The target is the SLAP domain-containing protein from Bacillus taeanensis.

Target sequence: MMKQELVYEPTWKRVLSEQDHDLIEKIFERTPPPTEGEIQFIPIRAAYNHRGDLIATALIQNSKNSSFSVYELTLIYKENGTELAKHVFTIPRLHIPPHTTMPWSFLFPKEAQDKKASLIEWELVWEPAMKG

Starting minibinder: QKLSKKDKKIFKDFKKDFKKYEKENGSNPKDTLAFLAKKYSPLPNSIDVVEAFFIFFKEQGFSSLETFDYFAELLQ

Structure prediction before any mutation:
Amino acid sequence: MMKQELVYEPTWKRVLSEQDHDLIEKIFERTPPPTEGEIQFIPIRAAYNHRGDLIATALIQNSKNSSFSVYELTLIYKENGTELAKHVFTIPRLHIPPHTTMPWSFLFPKEAQDKKASLIEWELVWEPAMKG
Amino acid sequence: QKLSKKDKKIFKDFKKDFKKYEKENGSNPKDTLAFLAKKYSPLPNSIDVVEAFFIFFKEQGFSSLETFDYFAELLQ
């Protein structure tokens, strides 16, 4: 079983405060053992921004032997099994090496939102992970 | 290494408007930054100016994660 490595995208690496770096590192260290060959999202925080967009910040855990790219990736924001937002993401600057975990903030615009979120006990699920 | 002249002006104007807004409306960094982030949308996205904004938001009591809420659009 390959050990996961925590890595930061260059902008994150440059702007992240020591306090938030420590927080992310603690969350990473407490993440359950990875499921080999899967992509998983570990929640960090969710919030609304100044325009009412839903921002879901999570660790992207790539447990594959190949790089994972965010290209036409459908993500669903859920609370208690209920879909509250769904959006398709293409993020060319984000490449996640094999057995690597990286934080990222996903923006769900207002029109992609079904209901107001409580921002508590949420998850991100991706397709095709929903198929399996 | 250094902000461009355009980005430096935008950042300076943003900070001046921040102080002006608080003098006129009371000290409330969350409300002030939400108003200004909308007024100045889209914010410039070069890494040097983004870093300068992160430092400024930290001075106003924001964590880096909270600050990413304002910059997530630029990084998608």

Every structure here is computed, and every gain, loss or lack of change is an estimate rather than a measurement.

Step 1 makes the replacement E24D in the binder's first helix, where Glu24 has no lasting contact with the target. The change is expected to hurt. Asp24 makes no such contact either, so the cause may be aspartate's lower helix propensity.

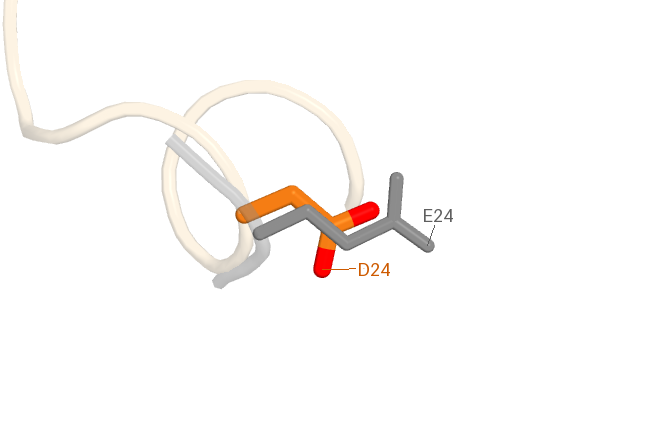
E24D, with the old binder overlaid on the new pose and the old side chain gray, the new orange and target residues blue whenever close enough to draw (none here). The close-ups each come from a single predicted structure, whose polar contacts are dashed; the discussion ignores those that don't recur across predictions.

Step 2 tries L65K in helix 4. Leu65 lies against the target's Trp12, Asp20 and Arg45, and its backbone hydrogen-bonds to the latter two. The variant comes out far behind in the prediction. It cannot be placed reliably, perhaps because this partly nonpolar pocket beside an arginine accommodates a positive charge poorly.

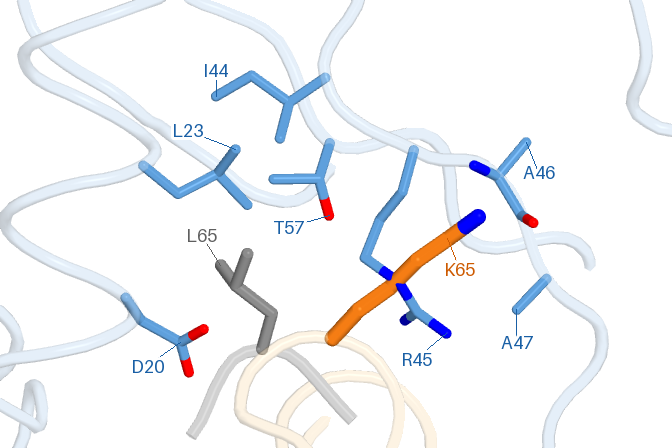
L65K overlaid on the earlier pose, near target Asp20, Leu23, Ile44 and Arg45.

In step 3, F56Y adds a hydroxyl to Phe56, a helix 3 residue with no steady target partner. The result is inferior by the score. Tyr56 also stays off the target, so the contacts offer no explanation.

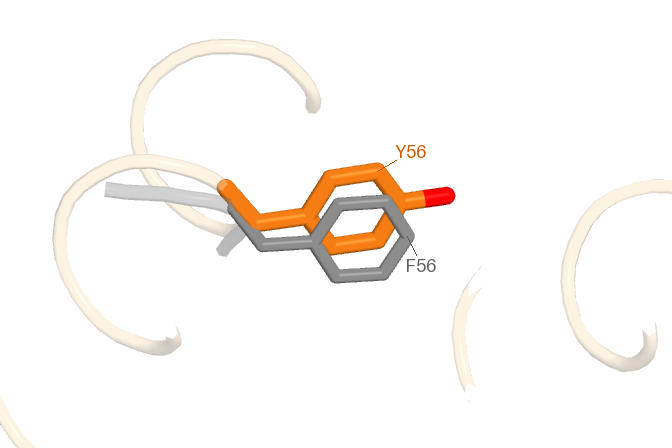
F56Y, with no target residue close enough to draw.

Step 4, D69E, lengthens Asp69 of helix 4, which forms a salt bridge with target Arg45 and touches Ile55. This is expected to hurt greatly. Glu69 keeps both partners and reaches target Ala47, but binder Leu65 loses its backbone hydrogen bond to Arg45. The extra methylene may disturb how the helix sits, even with the charge conserved.

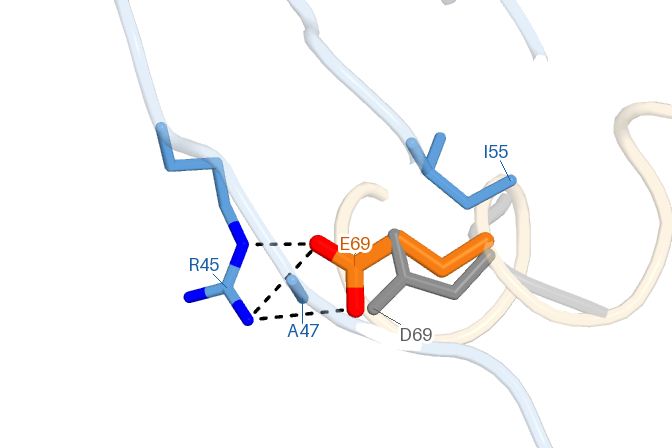
D69E with target Arg45, Ala47 and Ile55.

Step 5 combines A37L/I47K/Q76R. Binder Ala37 touches target His50, Ile47 touches Arg14, and Gln76 rests on Leu107 while hydrogen-bonding to the Ser105 backbone. The combination comes out behind. Leu37 still meets His50, but Lys47 and Arg76 only graze the target. Those weakened contacts may matter, though the three effects cannot be separated.

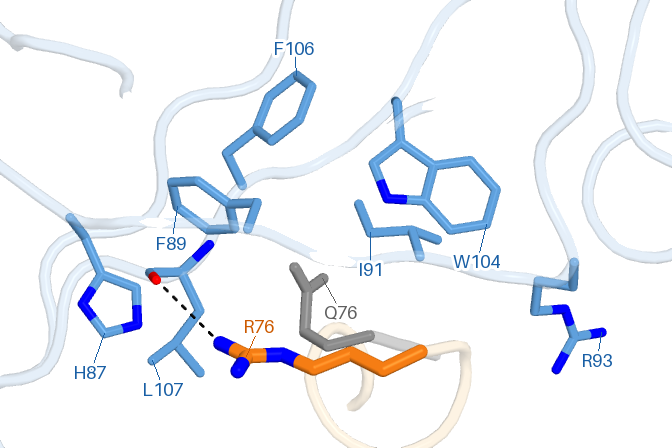
Q76R with target Ile91, Arg93, Trp104 and Leu107.

In step 6, A37R/K38L/E66N alters Ala37 again, along with Lys38 and Glu66, which brush target His50 and Arg45 respectively. By the score, it is inferior to the current lead, still the starting design. Arg37 and Leu38 both contact His50, and Asn66 hydrogen-bonds to Arg45. However, Arg37 lies near the like charge of target Arg51, and binder Asp48 loses its salt bridge to Arg14; either could offset the gains.

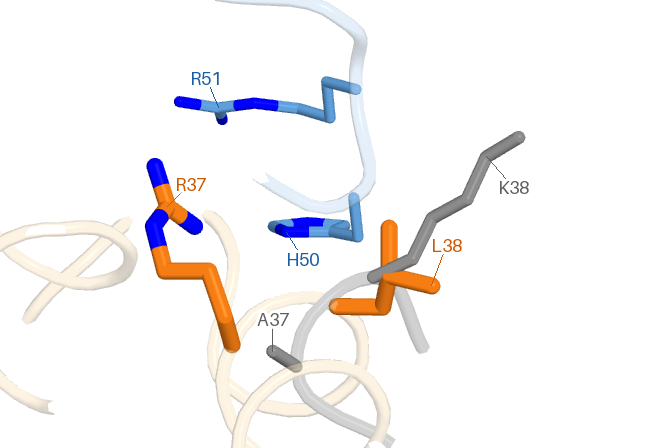
A37R/K38L with target His50 and Arg51.

Step 7 is V50L/S64N/Y70R. Val50 skims target Thr11 and Val15, and Tyr70 leans on His50. Ser64 fits against target Leu16 and Asp20, with hydrogen bonds to Asp20 and the Val15 and Ser17 backbone. The prediction puts this variant far behind. No dependable binding arrangement emerges. Asparagine may be too large for serine's niche, although the other replacements could contribute.

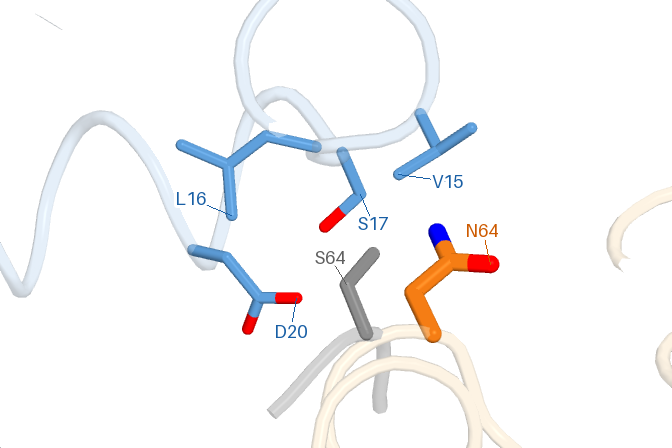
S64N with target Val15, Leu16, Ser17 and Asp20.

Step 8 tests A37V alone, enlarging the helix 2 alanine that touches target His50. The replacement is expected to hurt. Val37 retains that contact, but others disappear, including the salt bridge from binder Asp48 to target Arg14. A beta-branched side chain may suit this helix less well or nudge the binder aside.

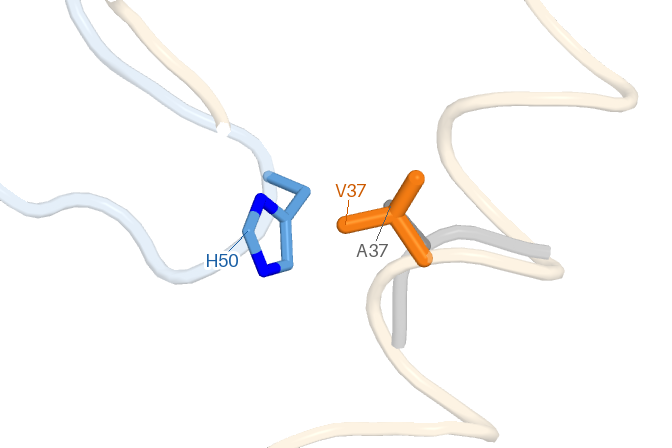
A37V with target His50.

Step 9 introduces A37F/L65I/Y70H, changing both binder residues that rest on target His50 and the leucine beside Trp12. It is markedly inferior by the score. Phe37 keeps the His50 contact and His70 adds hydrogen bonds there, while Ile65 reaches target Ile24 but loses Trp12 and the backbone bond to Arg45. Leucine's shape plausibly matters, though it is not isolated here.

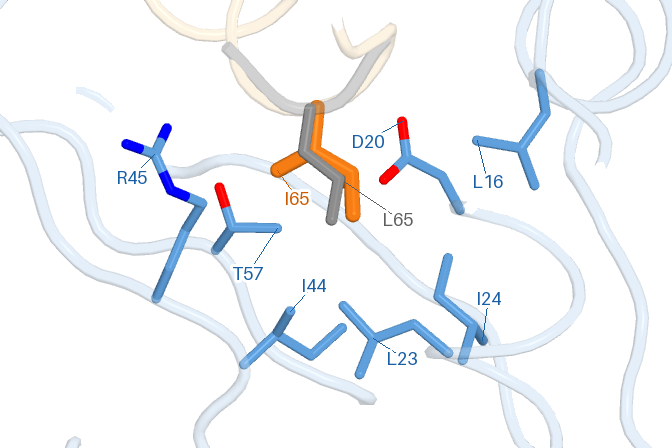
L65I with target Leu16, Asp20, Ile24 and Arg45.

In step 10, K38E reverses the charge of Lys38, which only brushes target His50 from helix 2. The variant comes out ahead and becomes the current lead, carrying Glu38 forward. Glu38 lies against His50 and hydrogen-bonds to it; an acid probably also suits the nearby target Arg51 better than lysine does. Elsewhere, binder Glu51 gains a hydrogen bond to target Thr11, while Ile47 and Asp48 let go of target Arg14.

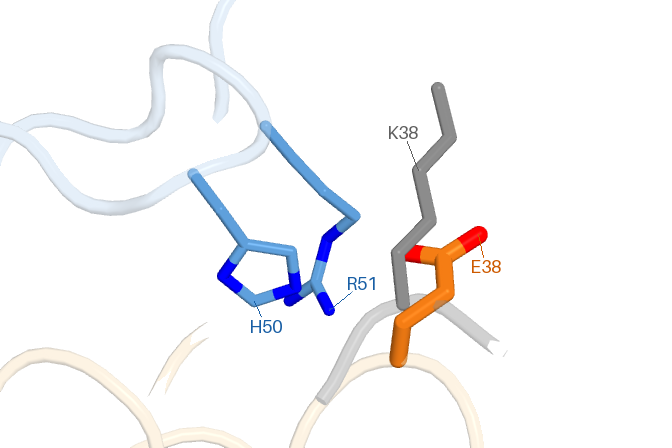
K38E with target His50 and Arg51.

Step 11 applies E38K/S64A/A72V. In the current lead, Glu38 bonds to target His50, Ser64 bonds to the Ser17 backbone, and Ala72 touches Leu107. The set is expected to hurt substantially. Val72 adds contact with target Ile55, but the side-chain hydrogen bonds at binder positions 38 and 64 vanish, which probably outweighs the added packing.

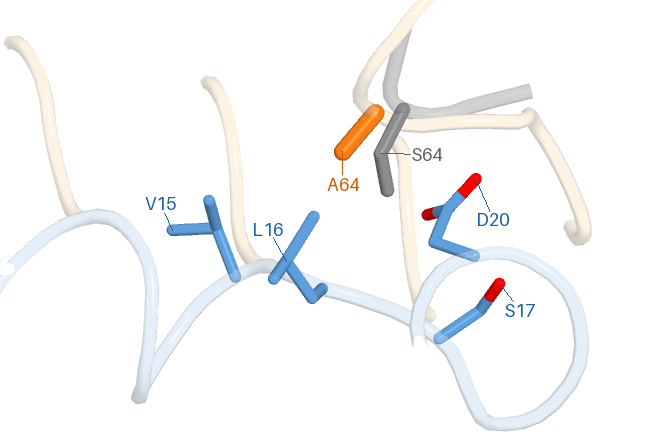
S64A with target Val15, Leu16, Ser17 and Asp20.

Step 12, Q1S, changes the binder's first residue, which has no persistent target contact. The prediction is essentially level, and the current lead is retained. Ser1 is likewise unengaged, as one might expect of a terminus outside the interface.

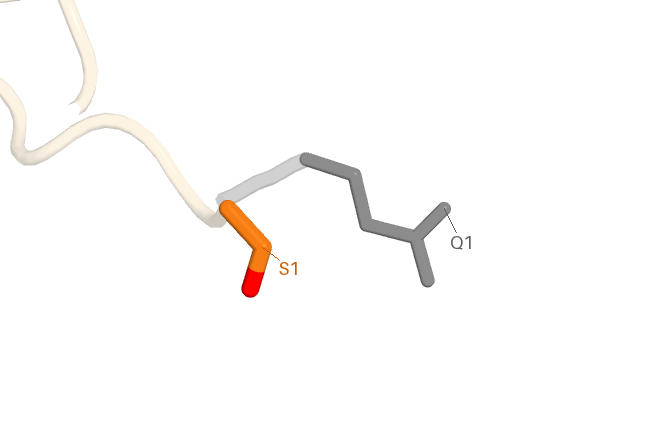
Q1S, with the old binder overlaid on the new pose and no target residue in range.

Step 13 brings E38I/E66V/L75F. Glu38 bonds to target His50, Glu66 grazes Arg45, and Leu75 sits against Trp104. This design is inferior by the score. Phe75 extends to target Thr11 and Arg93, and Val66 stays marginal, while Ile38 touches His50 without a hydrogen bond. Removing two acids near a basic surface may cost more than the ring contributes.

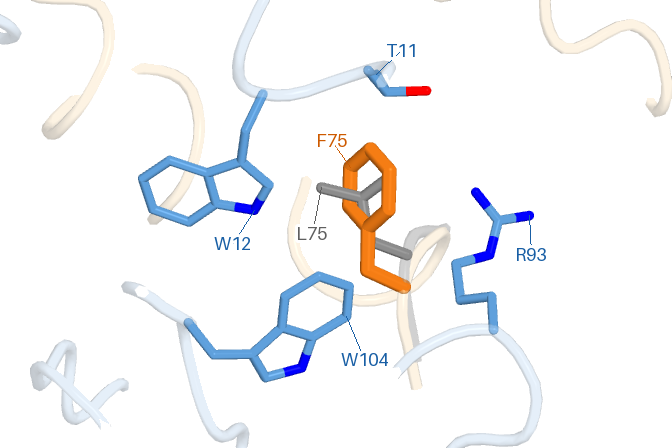
L75F with target Thr11, Trp12, Arg93 and Trp104.

In step 14, S63T/A72R/E73N replaces Ser63, which hydrogen-bonds to target Asp20, Ala72, which contacts Leu107, and Glu73, which pairs with Arg51. The variant falls far behind in the prediction. Arg72 gains a bond to the target's Ser105 backbone, but Thr63 scarcely reaches Asp20 and Asn73 has no stable partner. The lost hydrogen bond and salt bridge are plausible causes.

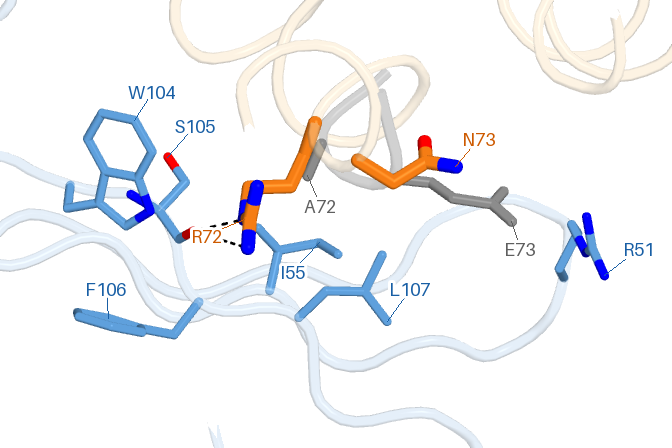
A72R/E73N with target Arg51, Ile55, Ser105 and Leu107.

Step 15 makes F54E/K58M/L65A. Phe54 covers target Val15, Lys58 bonds to that residue's backbone, and Leu65 nestles among Trp12, Asp20 and Arg45. Together the replacements are expected to hurt severely. The binder's placement becomes uncertain, perhaps because two hydrophobic anchors and a hydrogen-bond donor go at once.

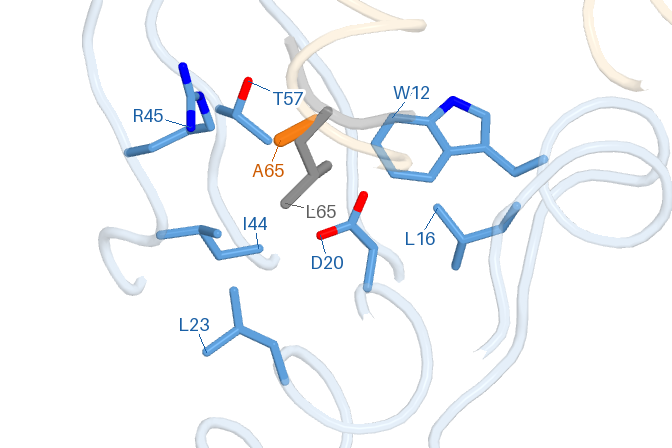
L65A overlaid on the earlier pose, near target Trp12, Leu16, Asp20 and Arg45.

Step 16 tests F68L in helix 4, where Phe68 spans target Trp12, Val15 and Leu16. By the score, the variant is far inferior. Leu68 reaches only Trp12, and binder Glu51 loses its hydrogen bond to target Thr11. Leucine seems to fit this patch poorly and may shift the binder.

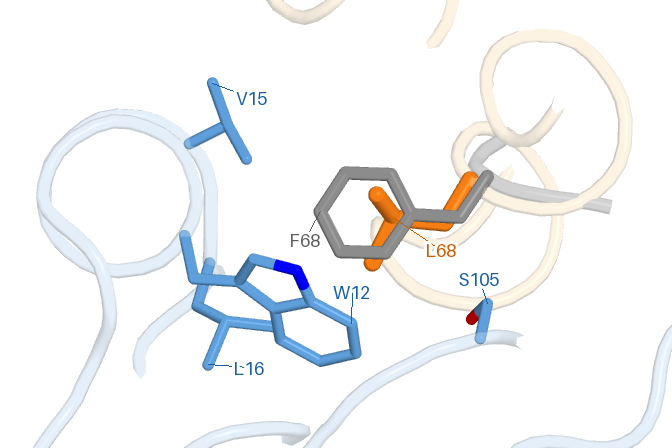
F68L with target Trp12, Val15, Leu16 and Ser105.

Step 17 combines F11L/K58R/F68I. Phe11 in helix 1 has no steady target contact, Lys58 touches target Val15 and Ser17 and bonds to the Val15 backbone, and Phe68 covers Trp12, Val15 and Leu16. The combination comes out ahead, and all three replacements enter the current lead. Leu11 stays off the target, while Arg58 hydrogen-bonds to the backbone of target Arg14, Val15 and Leu16, as suits a guanidinium group's several donors. Ile68 touches only Trp12, just as Leu68 did. Arginine may compensate for the missing ring, or isoleucine may fit better than leucine; no variant separates these possibilities or the effect of F11L.

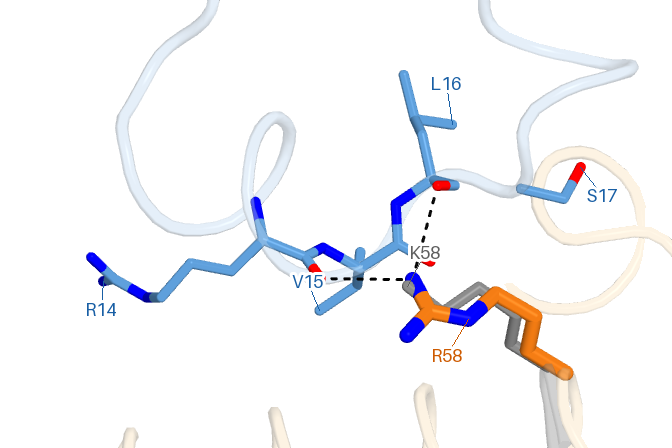
K58R with target Arg14, Val15, Leu16 and Ser17.

The best design overall carries F11L/K38E/K58R/F68I. It is far superior to the start by the score, and its interface is modelled with confidence.

Final sequence: QKLSKKDKKILKDFKKDFKKYEKENGSNPKDTLAFLAEKYSPLPNSIDVVEAFFIFFREQGFSSLETIDYFAELLQ

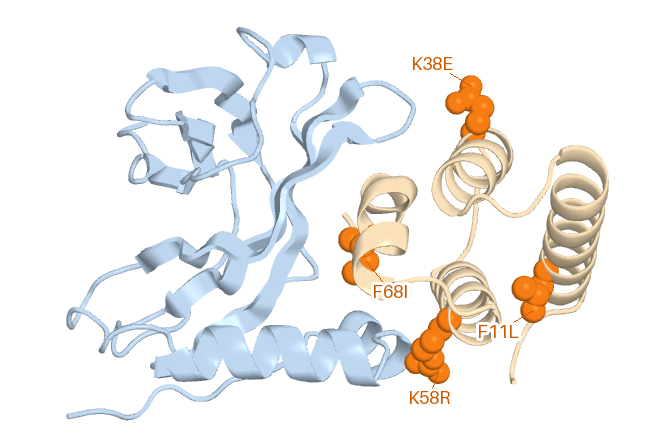
The final complex, with the target pale blue, the binder pale orange and the side chains of F11L/K38E/K58R/F68I as orange spheres.

For this target, the predictions favor an interface carried by binder helix 4. That means a small hydrogen-bonding Ser64 beside the target's Val15 to Ser17 backbone, Leu65 against Asp20 and Arg45, and a short acid, Asp69, paired with Arg45. Binder position 68 calls for a well-fitting hydrophobic group on target Trp12: phenylalanine, or isoleucine alongside Arg58 and Leu11. From helix 3, Phe54 covers target Val15, Glu51 engages Thr11 and Arg14, and Arg58 donates hydrogen bonds to the backbone. Near target His50 and Arg51, acids are favored at binder position 38 and, on less direct evidence, 73.

The predictions disfavor lysine at binder position 65, leucine alone at 68 and the longer acid at 69. Every variant that enlarges Ala37 or replaces Ser64 also falls behind, though mostly in combination with other changes. Even conservative replacements away from the target, such as E24D and F56Y, can carry a predicted cost.